Tuning a nanobody against replication factor A protein 3

The surface this nanobody covers on replication factor A protein 3, from Zoopagomycota, is mostly strands, with neighbouring loops and a little helix. Lysines, glutamines and acidic side chains surround an exposed leucine and isoleucine. Every structure and outcome here comes from a computed assessment of the interface, and none is measured.

The target sequence, which may be one domain of the protein: MEKPTPRVNSGMLPQYTNTSVRLVGKVLQVQGTKAILEASDHGKVNIDLMPENNFGTQYVEVIGLVQDGRSIQEYSSCNLGDNFDLGNYNKLVELSQKYQGLFQ

The starting nanobody: QVQLVESGGGLVQAGGSLRLSCAASGNTSNIVSMGWYRQTPGSQRELVATIFFETNPIAGNTNYVDSVKGRFTISGDNAKNTVYLQMSSLKPEDTAVYYCNLDYDNEDSTVFDEYWGQGTQVTVSS

Numbering is sequential along each chain and follows no antibody scheme. Replacements are always in the nanobody, and each candidate is built on the running best and compared with it.

Candidate 1. Where does Val111→Ala stand relative to the running best? Result: level in predicted binding, so it is not kept. This CDR3 valine rests against target Asn46, and alanine does too. The two extra methyl groups appear to add little in this pose.

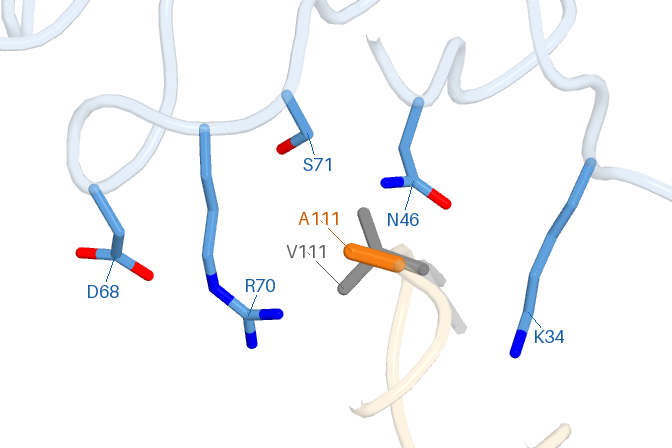
Val111→Ala near target Asn46 and Lys34, with the old side chain gray, the new one orange and target residues blue. In every panel, a dashed line is a polar contact in that particular model; the description keeps to bonds found in a majority of the models.

Candidate 2. Does Glu107→Ser + Val111→Ala retain, exceed or fall short of the running best's binding? Result: it is predicted to retain it, and the starting design stays. CDR3 position 107 only grazes target Lys34, as either glutamate or serine. Ala111 still meets target Asn46 and adds a backbone hydrogen bond to Lys34, while binder Val32 reaches target Gln31, all without evident benefit.

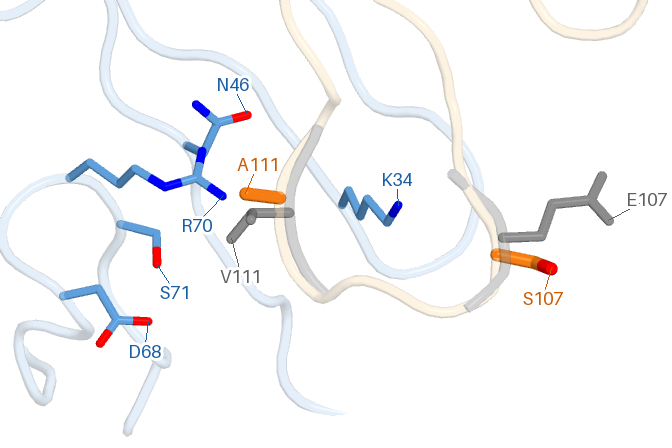
Glu107→Ser + Val111→Ala, with target Lys34, Asn46 and Arg70.

Candidate 3. Should Asp103→Ile + Phe112→Arg be considered a gain-of-binding variant? Result: no, predicted binding drops sharply. In CDR3, Asp103 lies against target Ile36 and forms a salt bridge with Lys44. Phe112 packs against target Lys34 and Ile36 and has backbone hydrogen bonds with Asn46 and Arg70. The variant yields no reliable pose. Removing a negative charge and adding a positive one near lysines could both hurt, but this pair cannot separate them.

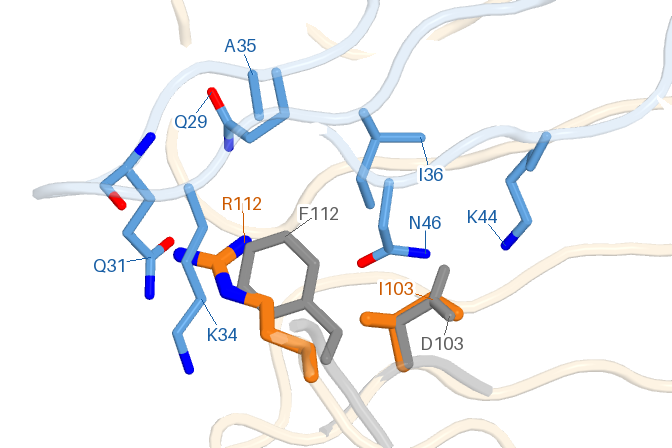
Asp103→Ile + Phe112→Arg overlaid on the earlier pose, near target Lys34, Ile36 and Lys44.

Candidate 4. Would Phe112→Asn tighten or loosen the grip on the target? Result: loosen it greatly, according to the prediction. This replacement alone leaves the model unable to place the nanobody with confidence. A small polar amide probably cannot stand in for a ring covering target Ile36 and the hydrocarbon stem of Lys34.

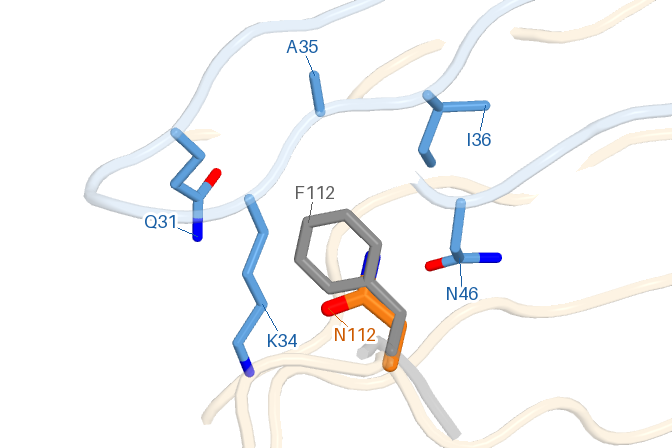
Phe112→Asn overlaid on the earlier pose, near target Lys34, Ile36 and Asn46.

Candidate 5. How would you describe the impact of Val111→Ala + Asp113→Pro on binding? Result: negligible in the model, so neither is adopted. Ala111 again touches target Asn46 and makes a backbone hydrogen bond to Lys34. Asp113 in CDR3 only brushes target Arg70, and proline has no consistent contact, so there seems to be little to lose there.

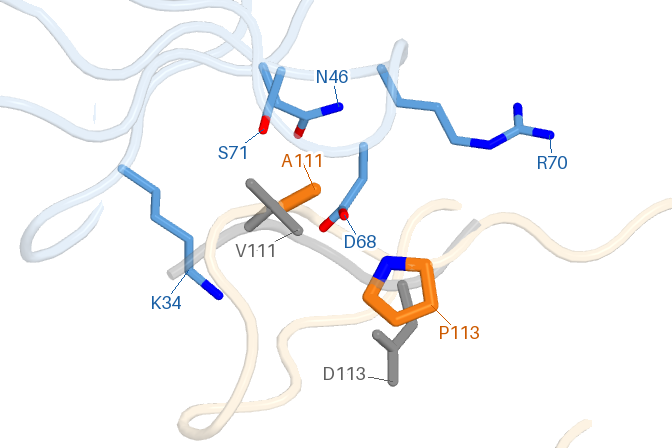
Val111→Ala + Asp113→Pro, with target Lys34, Asn46 and Arg70.

Candidate 6. What does Thr28→Ile + Glu107→Ser mean for target engagement? Result: much stronger predicted engagement, making this the running best. The replaced residues' own contacts do not explain it. Position 28 in CDR1 makes no lasting target contact before or after, and position 107 still just skims target Lys34.

The changes lie elsewhere. Binder Val32 packs against target Gln29, and framework Gln44 and Leu47 hydrogen-bond to the backbones of target Asp41 and His42, respectively. Hydrogen bonds from binder Asn63 to target Glu38 and from the Phe112 backbone to target Asn46 disappear. Ser107 brought no gain alongside Ala111, which points toward an indirect effect of Ile28, but neither replacement is tested alone.

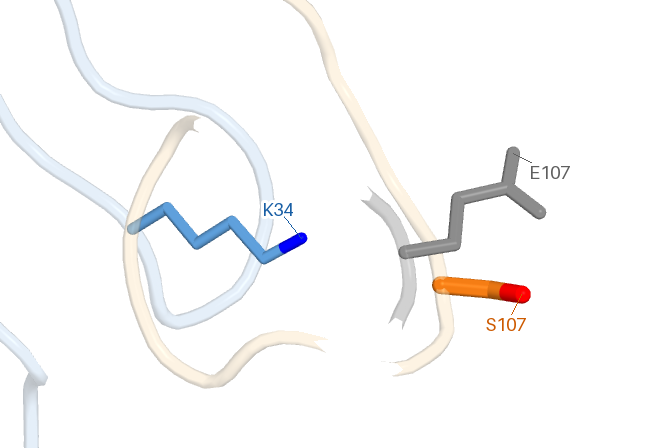
Glu107→Ser beside target Lys34.

Candidate 7. Does Asn101→Leu + Phe112→Gly land ahead of or behind the running best? Result: far behind in predicted binding, with no dependable pose. Leucine cannot make the hydrogen bond from CDR3 Asn101 to target Lys44. Glycine removes a ring that now nestles among target Gln29, Gln31, Lys34, Ala35 and Ile36. Either loss might be enough.

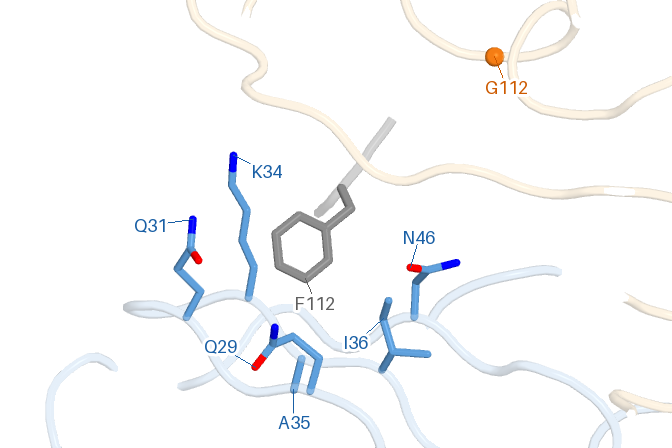
Phe112→Gly overlaid on the earlier pose, among target Gln29, Gln31, Lys34, Ala35 and Ile36.

Candidate 8. Does Asn101→Thr + Val111→Leu match, exceed or fall short of the running best? Result: its predicted binding falls well short. Threonine hardly reaches target Lys44, to which asparagine was hydrogen-bonded. Val111 contacts target Asn46, Ile47 and Asp48, whereas leucine contacts Asn46 and Ser71. Binder Glu114 also loses its salt bridge to Lys44, and new framework contacts with that lysine apparently do not compensate. Blame cannot be assigned to one replacement.

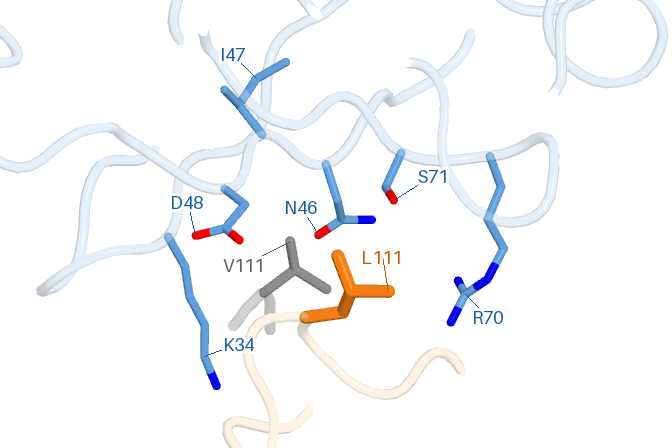
Val111→Leu near target Asn46, Ile47, Asp48 and Ser71.

Candidate 9. Is Glu114→Asp a gain-of-binding variant? Result: yes, it gains predicted binding and becomes the running best. This CDR3 glutamate forms salt bridges with target Lys44 and Arg70 and a hydrogen bond with Asn46. Aspartate keeps only the Lys44 bridge, so added contacts are not the explanation. Perhaps the shorter, less flexible acid holds its charge more steadily by the lysine.

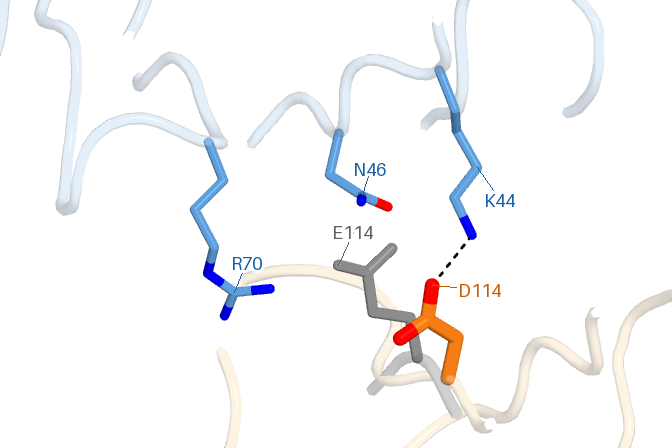
Glu114→Asp with target Lys44, Asn46 and Arg70.

Candidate 10. Would Phe52→Leu make the grip tighter or looser? Result: tighter, the model predicts, and it joins the running best. The CDR2 phenylalanine lies against target Leu28 and Gln29, while leucine touches only Gln29. Nearby, binder Asn56 moves its hydrogen bond from the backbone of target Leu28 to that of Val30, Ala59 meets target Val27, and Asn63 hydrogen-bonds to target Lys26. The smaller side chain may let CDR2 settle better along this strand.

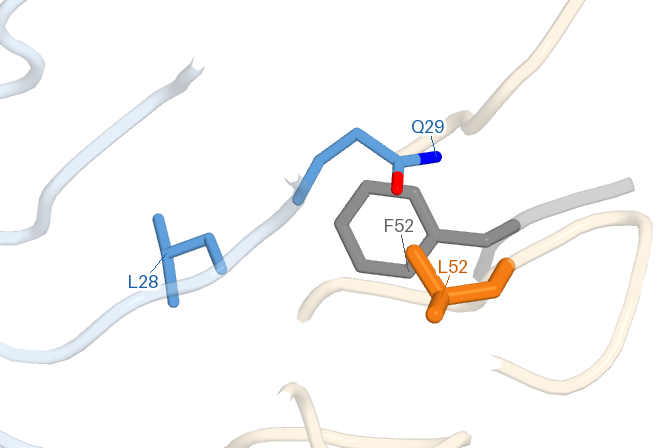
Phe52→Leu beside target Leu28 and Gln29.

Candidate 11. What impact does Asp103→Glu have on binding? Result: a strongly negative one in the prediction, with no convincing pose. The charge is unchanged, but the side chain is one carbon longer. Aspartate both touches target Ile36 and pairs with Lys44, an arrangement that probably depends on its exact reach.

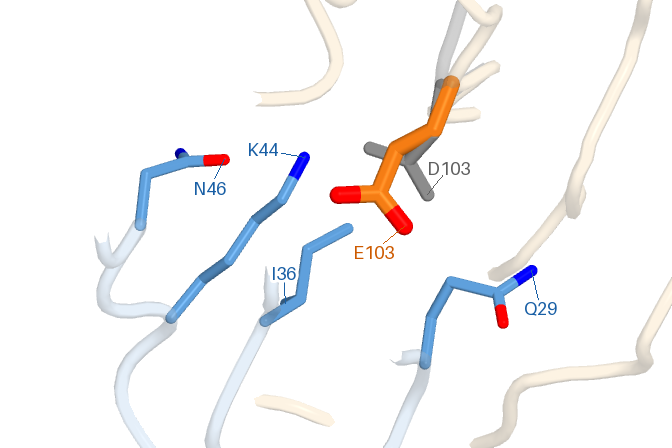
Asp103→Glu overlaid on the earlier pose, near target Ile36 and Lys44.

Candidate 12. What follows for target engagement from Thr50→Phe + Asp114→Gln? Result: much weaker predicted engagement. Thr50 in CDR2 scarcely touches target Leu28, while phenylalanine presses on Leu28 and Lys44. Neutral Gln114 gives up the Lys44 salt bridge and only brushes that residue, Asn46 and Arg70. The nanobody shifts, losing the Tyr37 contact with Lys44 and the Gln44 hydrogen bonds to target Gly11 and Asp41. Added bulk, lost charge or both could be responsible.

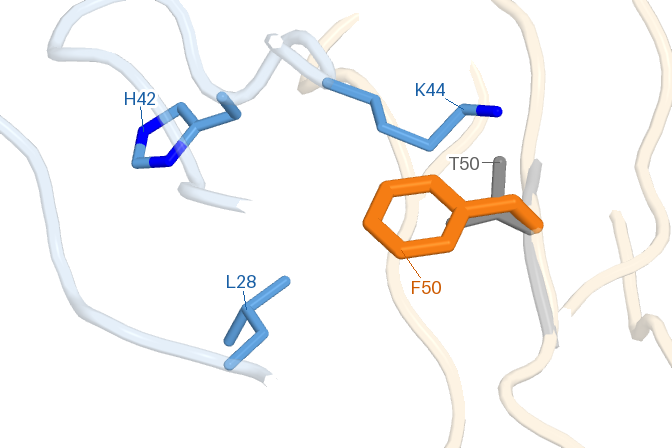
Thr50→Phe near target Leu28, His42 and Lys44, with the old binder overlaid on the new pose.

Candidate 13. Where does Phe112→Met stand against the running best? Result: a long way behind in predicted binding, and the model finds no secure placement. Methionine is hydrophobic but flexible, and the site around target Lys34, Ala35 and Ile36 seems to need the shape of a flat, rigid ring.

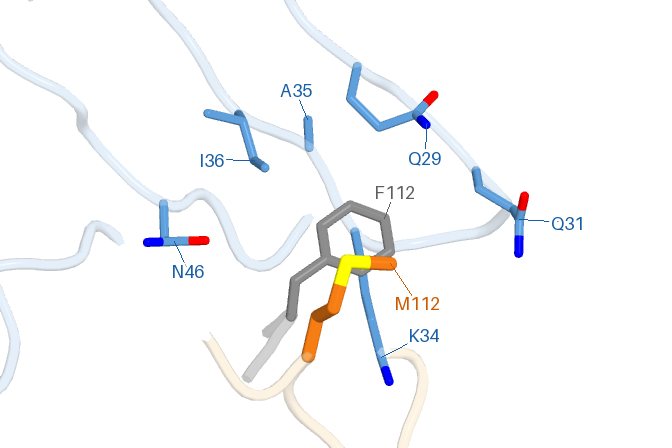
Phe112→Met overlaid on the earlier pose, near target Lys34, Ala35 and Ile36.

Candidate 14. Does Phe112→Tyr retain, exceed or fall short of the running best's binding? Result: it is predicted to fall far short, again without a trustworthy pose. Tyrosine keeps the ring and adds only a hydroxyl. The niche between target Gln29, Gln31 and Ile36 may lack the room, or a suitable hydrogen-bond partner, for that group.

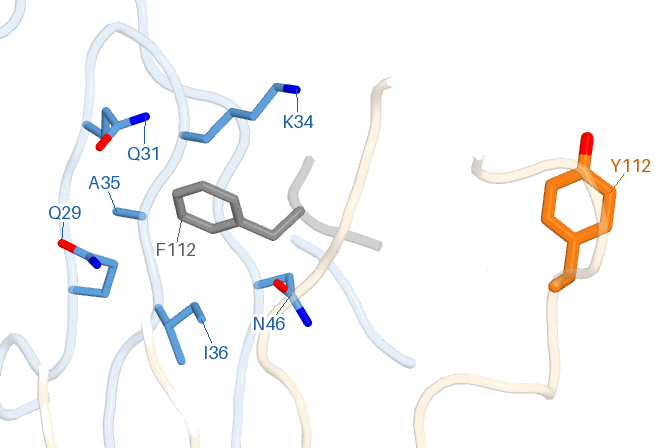
Phe112→Tyr overlaid on the earlier pose, near target Gln29, Gln31 and Ile36.

Candidate 15. Should Asp105→Tyr count as a gain in binding? Result: no, the model predicts a large loss. This CDR3 aspartate hydrogen-bonds to target Gln31 and forms a salt bridge with Lys34. Tyrosine merely packs against both, and the pose shifts, breaking the binder's Gln44 hydrogen bonds to target Gly11 and Asp41. Packing seems a poor substitute for charge pairing here.

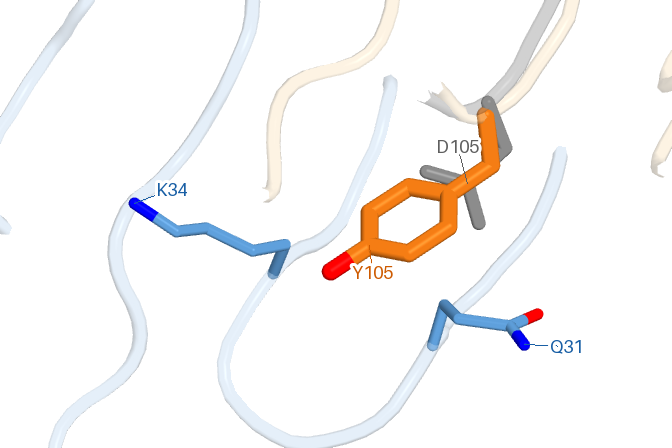
Asp105→Tyr beside target Gln31 and Lys34, with the old binder overlaid on the new pose.

Candidate 16. Would Asn101→Gln tighten or loosen the grip? Result: it is expected to loosen it greatly, and no credible pose emerges. Glutamine offers the same amide that hydrogen-bonds to target Lys44, but one carbon farther out. As at position 103, length appears to matter as well as chemistry.

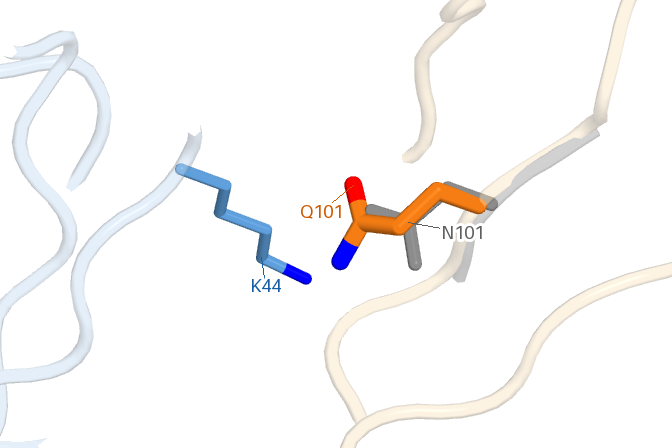
Asn101→Gln overlaid on the earlier pose, beside target Lys44.

Candidate 17. How does Thr110→Trp affect binding? Result: very negatively, by prediction. Thr110 in CDR3 sits against target Asp48, and with tryptophan the model cannot settle on a pose. The bulky indole may crowd the interface or reshape the loop that presents Phe112.

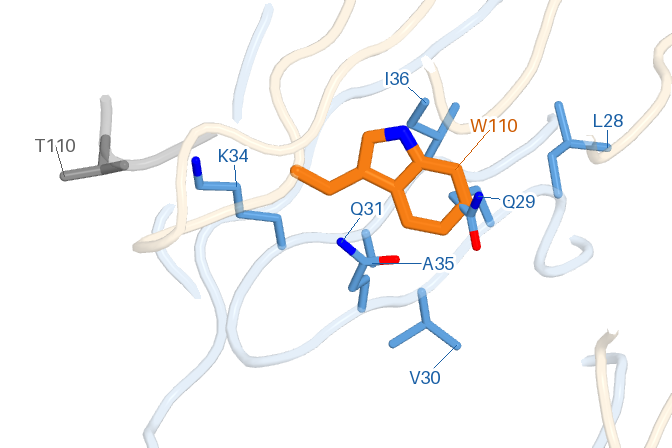
Thr110→Trp overlaid on the earlier pose, with target Gln29, Gln31, Lys34 and Ile36.

Candidate 18. What is the consequence of Thr50→Asp + Leu52→Tyr for target engagement? Result: weaker predicted engagement, so the pair is dropped. Asp50 makes only glancing contact with target Leu28, as threonine did. Tyr52 keeps the contact with target Gln29 and regains Leu28, but binder Asn56 loses its bond to the target Val30 backbone and Ala59 leaves target Val27. This undoes gains that came with leucine, suggesting that a ring hinders CDR2, although the new charge at position 50 may contribute.

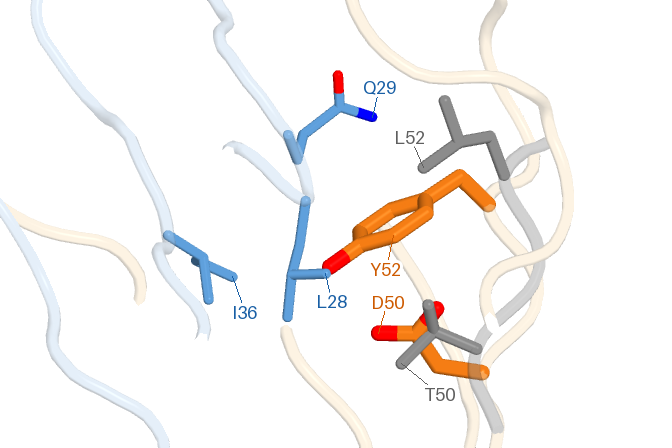
Thr50→Asp + Leu52→Tyr near target Leu28, Gln29 and Ile36.

The best design overall is candidate 10, carrying Thr28→Ile + Phe52→Leu + Glu107→Ser + Glu114→Asp. Its interface is confidently modelled, and its predicted binding is far better than that of the starting nanobody.

Its sequence: QVQLVESGGGLVQAGGSLRLSCAASGNISNIVSMGWYRQTPGSQRELVATILFETNPIAGNTNYVDSVKGRFTISGDNAKNTVYLQMSSLKPEDTAVYYCNLDYDNSDSTVFDDYWGQGTQVTVSS

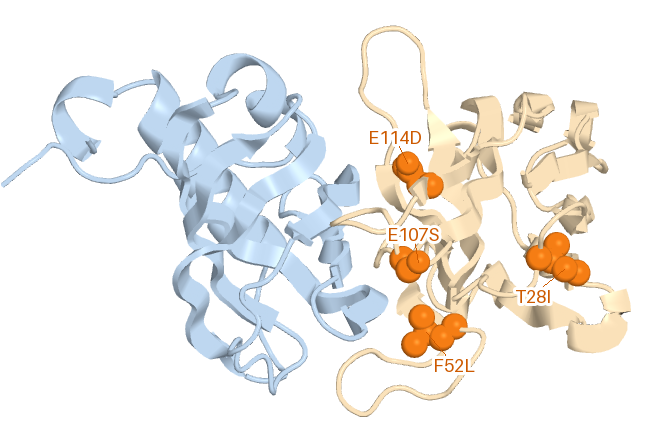
The whole final complex, with the target pale blue, the binder pale orange and side chains that differ from the start as orange spheres.

So what does this target want? The predictions favor short polar side chains from CDR3 around its lysines: binder Asn101, Asp103 and Asp114 at target Lys44, and binder Asp105 at target Lys34 and Gln31. They also favor phenylalanine at binder position 112, against target Ile36 and its neighbours, where even methionine and tyrosine fare badly. In CDR2, leucine at 52 is preferred to a ring, apparently letting the loop lie along target Val27 to Val30. Binder Ile28 and Ser107 are worth keeping together, though their benefit is unexplained.

The predictions argue against lengthening binder residues 101 or 103 and against large aromatics at 105 or 110. Changes at 50 fare poorly too, but are only tried in pairs. Alanine at 111 and proline at 113 are tolerated in the starting design without improving it.